# A minibinder against phosphoenolpyruvate guanylyltransferase

The target is phosphoenolpyruvate guanylyltransferase from Streptomycetaceae.

Target sequence: MWSVVLPVKPFSSAKSRLAAGLGPWRRELAHAFFLDTLRAVRATTGVRTVVVVTSDPLAATQARTMGAAVCPDTPGLGLNAAVRAGAARAAALNPRGPVAVLTADLPGLRPQELAEVLAQALRHRRTFVPDHTGTGTTVLTSLVPAALSPSFGAGSARSHAASGAFSIGPAADSGLRLDVDTPEDLVLATRRGVGSFTTAVLRLREALDPTAGPAHDVAASASS

Starting binder: MSKKERVLSYLNRVKDESTEPEAAAIWLLISLLEEAFERNPDVPDEVVIEALLESRYGKATIKMLRELSKDEGFVERIVEEVRSL

Modelled complex:
Amino acid sequence: MWSVVLPVKPFSSAKSRLAAGLGPWRRELAHAFFLDTLRAVRATTGVRTVVVVTSDPLAATQARTMGAAVCPDTPGLGLNAAVRAGAARAAALNPRGPVAVLTADLPGLRPQELAEVLAQALRHRRTFVPDHTGTGTTVLTSLVPAALSPSFGAGSARSHAASGAFSIGPAADSGLRLDVDTPEDLVLATRRGVGSFTTAVLRLREALDPTAGPAHDVAASASS
Amino acid sequence: MSKKERVLSYLNRVKDESTEPEAAAIWLLISLLEEAFERNPDVPDEVVIEALLESRYGKATIKMLRELSKDEGFVERIVEEVRSL
């Protein structure tokens, strides 16, 4: 029975690479990606415990509502520090369970995709899943939480491989590999299908104007 | 409790009791309201809420919720409750 750790940055500062044409929607999309990811993780067979690591009060409230534990994130210490804190919290809540860390930007993730990777991961001390480009990491697992040894960041697939983690590669179009960082990533994810939260944001954007933000100057709009 | 707090609490409860597609649309309405409050801290809560509901954003989100709901009265009860709380 797995523990899953989801590190989540404040939505106000997330997904800066979405700026070109999606900039007004960046915050809402980051939030929706998190909710779609968390929902898929909670629905995954073999996942007992979910820990969301965040300093964002909205993310914390939503995590608790969806049955996840919340671990405080210390701002400024970086992603790998957040991952280590979450893994320690997961070990406290599920002492005999292996740990998986996922990025919280997988809006097309399907529960079966994660379940299949977690089943394979039981054969190895540590594993990782490269993102759809092959350069980043969307999943890092360890049978022993204290041995996780995270190296998330630029070129992390190579770093995790060099550290001895075994590469598990589901199909390139798997929702587990398709983290959304750019508008091009979002197009790919949308073609394959995204969860309800991301779909709602995209529907609103299409109904209004691709360049306008969702709550853009509400008081001024009412005045007119 | 402020009207802001009452309305957001109500909408979160409705979201948690709704089917996934409806819950996502209700979440989006909550997100729009939170952003509107954040951008308008000195405006009375009732004025911000009504402005959002009558905005292009609020109307489009409410229309989306109607399209997703099988209960014709569901959305109208939500809007009326938000206005009355």
């Amino acid at each position: 029975m797995w523990s899953v750790v989801l590190p989540v940055k404040p939505f106000s500062s997330a997904k800066s690479r979405l700026a070109a044409g999606l900039g007004p929607w960046r915050r809402e999309l980051a939030h929706a990606f998190f909710l779609d990811t968390l929902r898929a993780v909670r629905a995954t067979t073999g996942v007992r415990t979910v820990v969301v690591v965040t300093s964002d009060p909205l993310a914390a409230t939503q995590a608790r509502t969806m049955g996840a534990a919340v671990c405080p994130d210390t701002p400024g210490l970086g992603l790998n520090a957040a991952v280590r804190a979450g893994a320690a919290r997961a070990a406290a809540l599920n002492p005999r369970g292996p740990v998986a860390v996922l990025t919280a930007d997988l809006p097309g993730l399907r529960p079966q995709e994660l379940a299949e990777v977690l089943a394979q991961a039981l054969r190895h001390r540590r594993t990782f899943v490269p993102d759809h480009t092959g350069t980043g990491t969307t999943v890092l697992t360890s049978l022993v939480p204290a041995a996780l040894s995270p190296s998330f960041g630029a070129g992390s697939a190579r770093s995790h491989a060099a550290s001895g983690a075994f590469s598990i590669g589901p199909a390139a179009d798997s929702g587990l590999r398709l983290d959304v960082d750019t508008p091009e990533d979002l197009v790919l994810a949308t073609r394959r299908g995204v969860g309800s939260f991301t779909t709602a944001v995209l529907r609103l954007r299409e109904a209004l104007d691709p360049t306008a933000g969702p709550a853009h100057d509400v008081a001024a709009s009412a005045s007119s | 409790m402020s009207k802001k707090e009452r309305v957001l609490s109500y909408l979160n409860r409705v979201k948690d009791e709704s089917t996934e597609p409806e819950a996502a649309a209700i979440w989006l309405l909550i997100s729009l309201l939170e952003e509107a409050f954040e951008r308008n801290p000195d405006v009375p809560d009732e004025v911000v809420i009504e402005a959002l509901l009558e905005s292009r954003y609020g109307k489009a989100t409410i229309k989306m919720l109607r399209e997703l709901s099988k209960d014709e009265g569901f959305v109208e009860r939500i809007v009326e409750e938000v206005r009355s709380l």

All structures and binding effects here are a prediction model's estimates, not measurements.

## Contacts from binder helices 2 and 4

Step 1. Applied to the starting binder, A24→M is predicted to be highly detrimental to binding. Binder A24, in helix 2, rests against target S196 and F197. With methionine, no reliable bound arrangement emerges, possibly because the longer side chain has no room there.

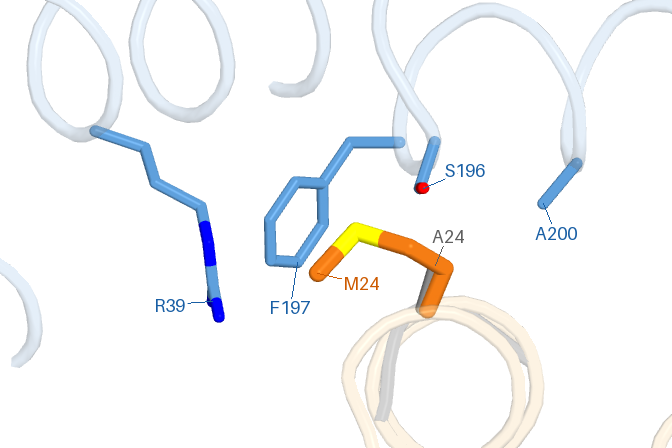
A24→M laid onto the earlier design's pose near target S196 and F197, with the old side chain gray, the new one orange and target residues blue. Only one of the repeated predictions is pictured each time, with dashes for its possible hydrogen bonds; the text follows the consensus of the predictions, so the two can differ.

Step 2. For the binder in complex with the target, Y57→K is predicted to enhance affinity. The tyrosine, in helix 4, touches target W25, L208, G213 and P214 and hydrogen-bonds to the G213 backbone. Lysine retains only W25 and L208, which its aliphatic stem can lie against. These contacts do not explain the gain. This variant becomes the working design.

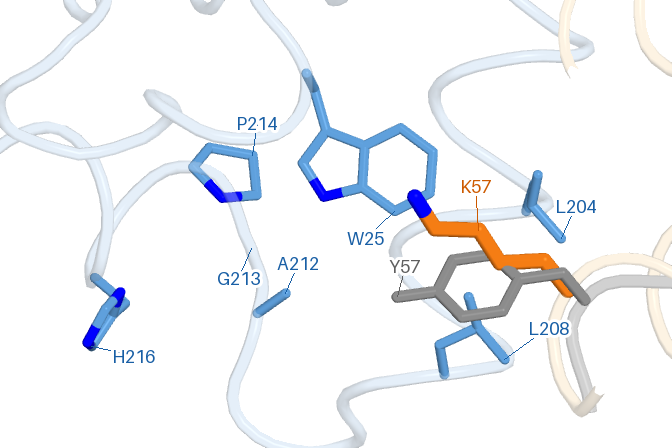
Y57→K with target W25, L208, G213 and P214.

## The target surface around F197 and L204

Step 3. Predicted affinity after W27→D/R56→V stands far below that of the working design. Binder W27 spans a largely nonpolar patch of target H31, A32, L35, F197 and V201. Aspartate keeps L35 and F197 and hydrogen-bonds to target Q62, while the binder shifts position. Binder V56 still touches target L208 but lacks the arginine's hydrogen bond to its backbone. Replacing a broad ring with a small charged group is probably costly, though either change could contribute.

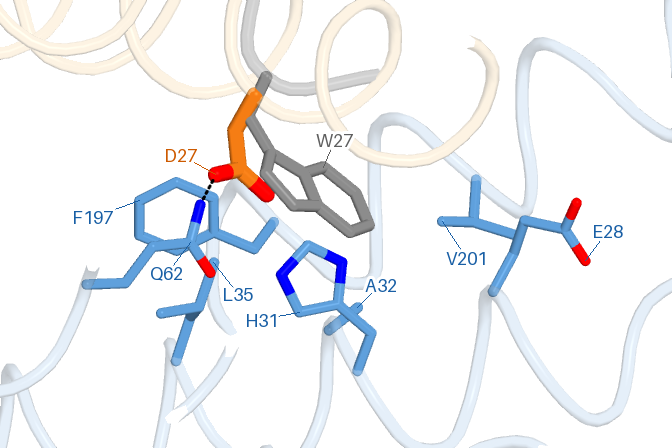
W27→D with target H31, L35, Q62 and F197.

Step 4. L28→K/K57→V in the binder is expected to weaken binding greatly. Binder L28 lies on target A200, V201 and L204, and binder K57 on target W25 and L208. The variant cannot be placed on the target with confidence. A charge on the leucine's hydrophobic seat is a plausible cause, but the changes are not separated.

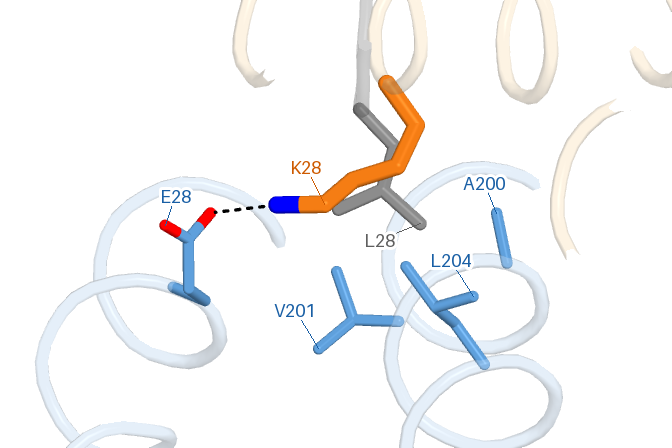
L28→K with target A200, V201 and L204.

Step 5. Applied to the working design, A24→I/M64→I is predicted to be very harmful to binding. Binder I24 still meets target S196 and F197. At binder position 64, in helix 4, isoleucine keeps target R203 and L204 but loses A200. Binder E20 also loses its packing against target R39 and S196, and new polar contacts to target H31 and E28 do not compensate. Bulk at position 24 may push this end of helix 2 away.

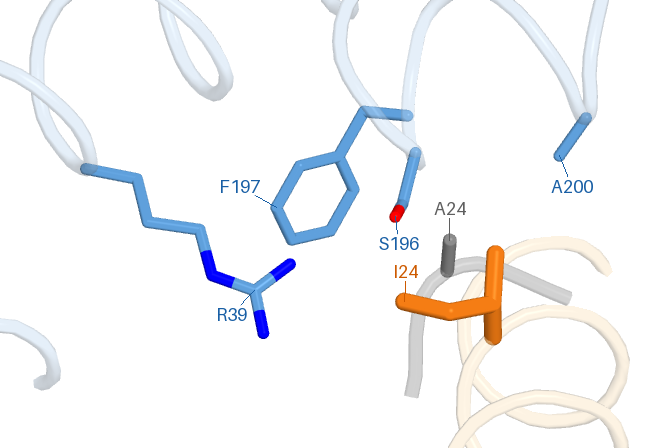
A24→I with target R39, S196 and F197.

Step 6. In the modelled complex, W27→H sharply reduces affinity. Histidine keeps target L35 and F197 and hydrogen-bonds to Q62, but gives up H31, A32 and V201. As the only change, it shows how much this position matters. A smaller, polar ring apparently covers too little of the patch.

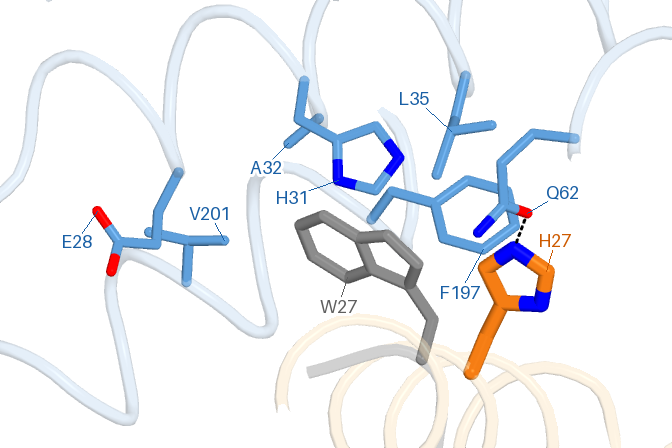
W27→H with target H31, A32, Q62, F197 and V201.

Step 7. Computed affinity after M64→I stands about level with that of the working design, which keeps methionine. Isoleucine again holds target R203 and L204 and lets go of A200, so that contact seems dispensable. This points to A24→I as the main liability in step 5.

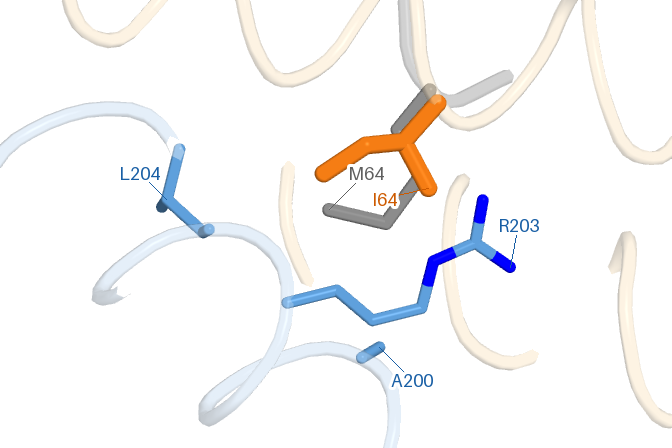
M64→I with target A200, R203 and L204.

Step 8. A23→V/E34→Y in the binder is predicted to leave binding roughly as it is. Binder A23 has no lasting target contact, and valine only grazes target R39 and F197. Tyrosine settles against target L58, which the glutamate merely brushes. Elsewhere, binder L8 and E35 gain packing on target T61 and R27 respectively, while binder E20 loses it on target S196. The extra contact brings no net benefit, and neither change is kept.

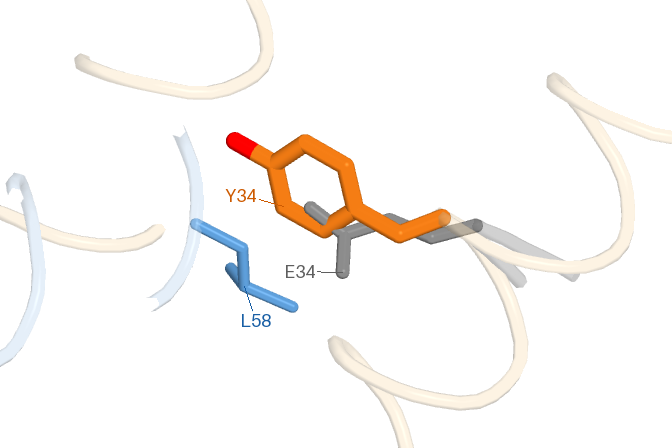
E34→Y with target L58.

Step 9. Applied to this binder, W27→T/L28→I is expected to impair binding severely. Of the tryptophan's partners, threonine reaches only target L35 and F197. Isoleucine preserves the leucine's contacts with target A200, V201 and L204. Binder R56 loses packing on target L208, and binder M64 on target A200 and R203. The missing ring is the likelier cause, though isoleucine's different shape may contribute.

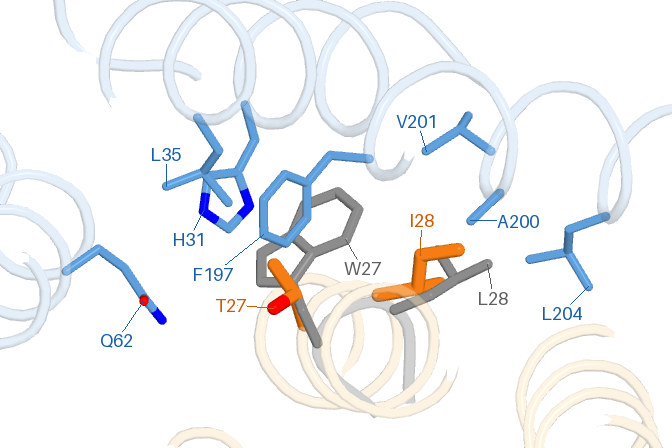
W27→T/L28→I with target L35, F197, V201 and L204.

Step 10. For the bound complex, W27→T/M64→I is predicted to lower affinity greatly. Threonine again leaves target H31, A32 and V201 untouched, and binder I64 lies on target R203 and L204. Since M64→I alone is about neutral, the loss probably comes from position 27. A salt bridge from binder K57 to target E28 appears, as in steps 5, 6 and 9, without rescuing any of these variants.

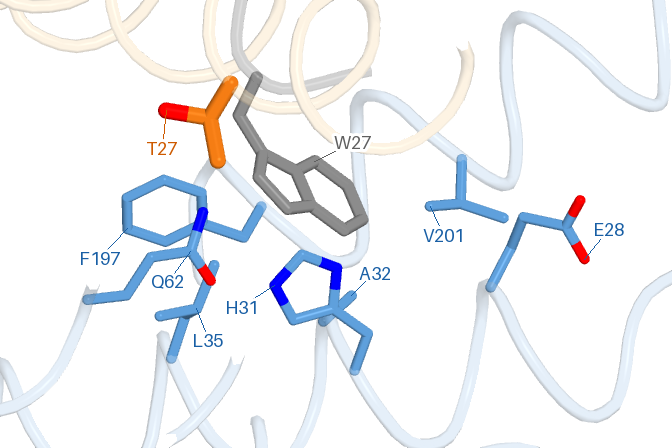
W27→T with target H31, A32, L35, F197 and V201.

## Helix 2, from target R39 to L58

Step 11. Modelled affinity after E20→R stands far below that of the working design. Binder E20 forms a salt bridge with target R39 and lies against target S196. Arginine loses both interactions and places a positive charge beside R39, likely turning attraction into repulsion.

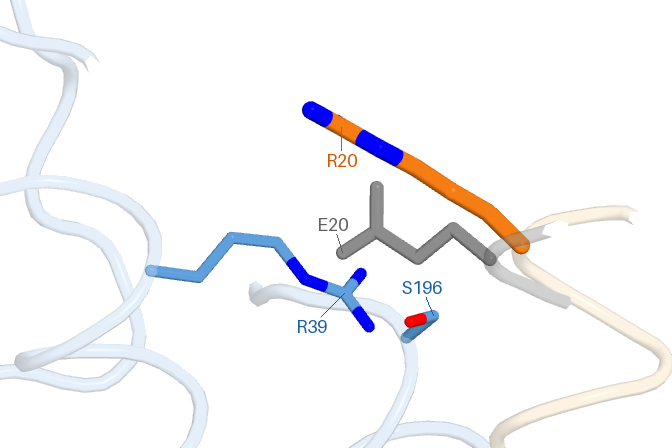
E20→R with target R39 and S196.

Step 12. E20→P/L28→F in the binder is predicted to weaken binding drastically. No dependable complex emerges, so the new contacts are unknown. Proline cannot pair with target R39 and restricts the backbone, while phenylalanine may crowd target A200, V201 and L204. Either could be responsible.

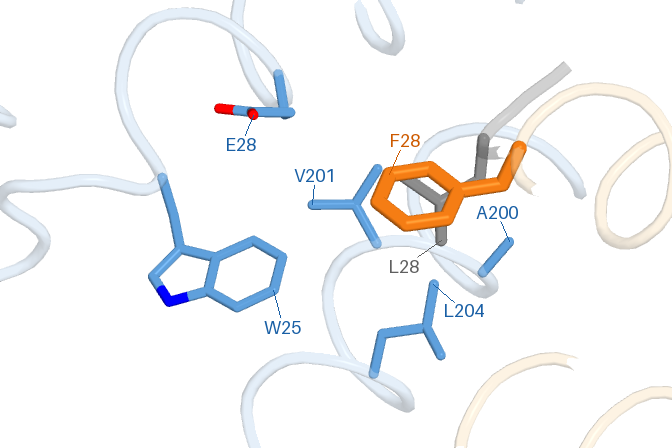
L28→F with target A200, V201 and L204.

Step 13. Applied to this binder, W27→F/E34→Q is predicted to benefit binding. Phenylalanine keeps all the tryptophan's partners, target H31, A32, L35, F197 and V201, so a smaller ring seems sufficient when it is nonpolar. Glutamine removes a negative charge and lies against target R27 and L58. Binder N12 and D16, in helix 1, gain hydrogen bonds to target Q62 and T65 respectively. Binder I30 reaches target L58, while binder M64 loses target A200. The credit cannot be divided between the changes, and both enter the working design.

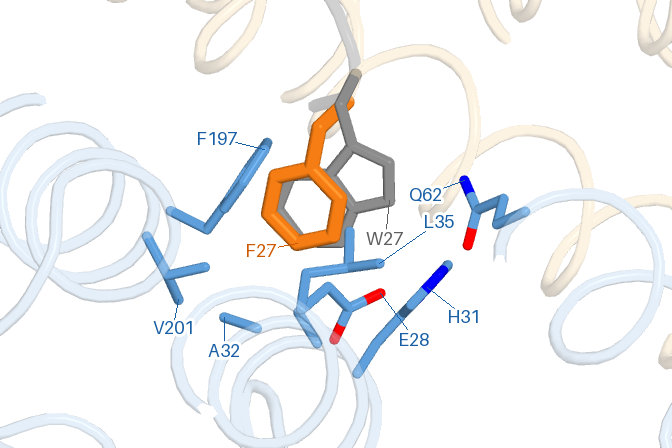
W27→F with target H31, A32, L35, F197 and V201.

## Around target R27 and E28

Step 14. For the binder on its target, L32→E/K57→E is computed to reduce affinity heavily. Binder L32 leans on target E28, whereas glutamate leaves it and only skims target L204. Binder E57 retains target L208 but loses W25 and the hydrogen bond that lysine now makes to the target P24 backbone. Binder F27 slips off target V201, and the hydrogen bonds from binder N12 and S31 to target Q62 and H31 disappear. Both new carboxylates may be repelled by target E28.

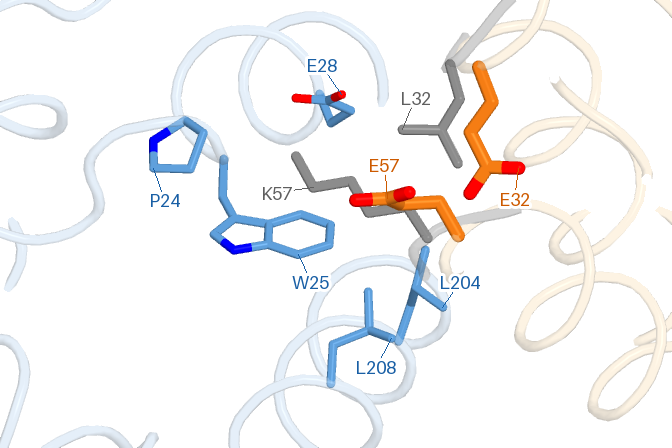
K57→E/L32→E with target P24, W25, E28 and L208.

Step 15. Predicted affinity after L32→E alone stands below that of the working design. The glutamate again abandons target E28, consistent with charge repulsion, and the hydrogen bond between binder S31 and target H31 is lost. Binder K57 trades its bond to the target P24 backbone for a salt bridge with E28. The drop is smaller than in step 14, suggesting that K57→E adds harm of its own there.

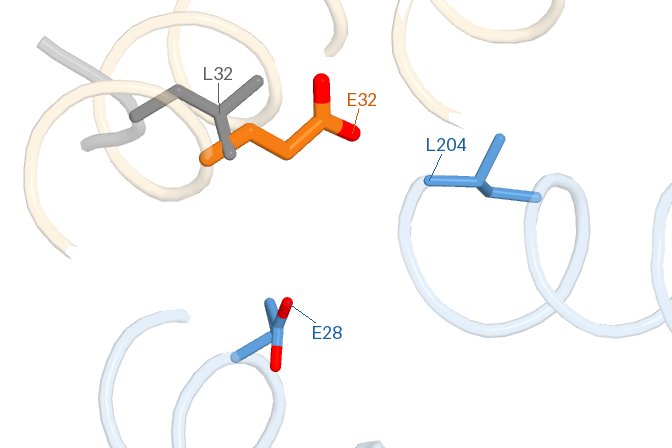
L32→E with target E28 and L204.

Step 16. E35→G/V75→A in the binder is expected to strengthen binding. Binder E35 lies against target R27 but also sits near the like-charged target E28. Glycine removes that charge and makes only glancing contact with R27. Binder position 75, in helix 5, has no persistent target contact with either residue, and binder A24 loses its packing on target F197. Relief of repulsion is a plausible explanation, although an indirect effect of V75→A is not excluded. Both changes are kept.

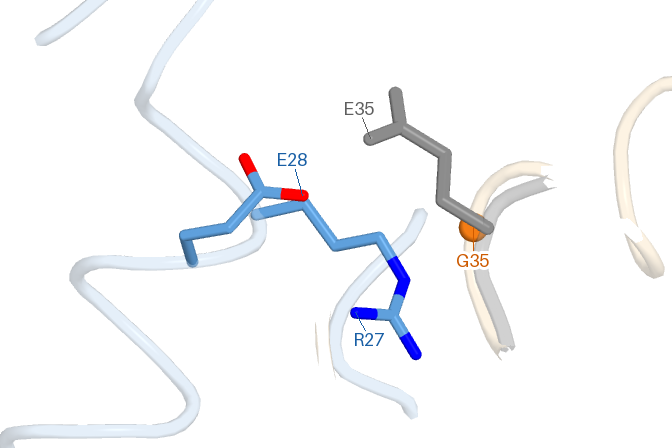
E35→G with target R27 and E28.

## The resulting design

The best design carries W27→F/E34→Q/E35→G/Y57→K/V75→A. It is predicted to bind far better than the starting binder, with a confidently modelled interface.

Final binder: MSKKERVLSYLNRVKDESTEPEAAAIFLLISLLQGAFERNPDVPDEVVIEALLESRKGKATIKMLRELSKDEGFAERIVEEVRSL

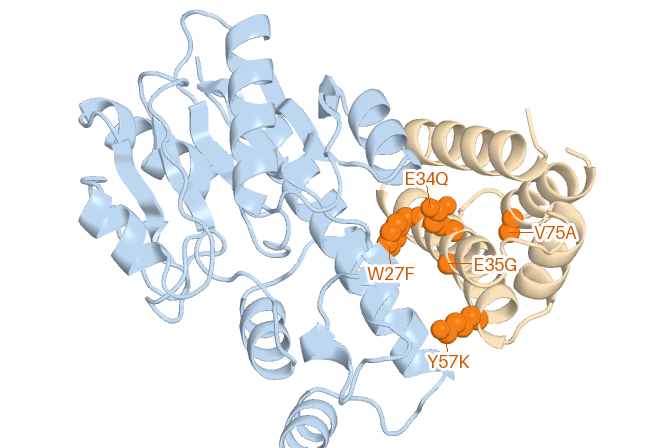
The final complex, with the target pale blue, the binder pale orange and side chains that differ from the start as orange spheres.

## What the target wants

The predictions favor a binder whose helix 2 carries the interface. Position 27 wants a broad hydrophobic ring, phenylalanine or tryptophan, across target H31, A32, L35, F197 and V201. Position 24 does best with a small alanine beside target S196, and position 20 with an acid facing target R39. Leucine at 28 suits target A200, V201 and L204, although its replacements appear only alongside other changes.

Near target E28, the predictions favor leucine at binder position 32 and, less certainly, no acid at 35. In helix 4, lysine is preferred at 57, against target W25 and L208, while position 64 accepts methionine or isoleucine over target R203 and L204. Supporting contacts, not tested individually, include hydrogen bonds from binder N12, D16, S31 and R56, packing of binder Q34 on target R27 and L58, and a salt bridge from binder E38 to target R27.

The predictions argue against bulk at binder position 24, small or polar residues at 27, positive charge facing target R39 and added negative charge near target E28. In these models, a new hydrogen bond or salt bridge nearby does not make up for lost hydrophobic coverage at position 27.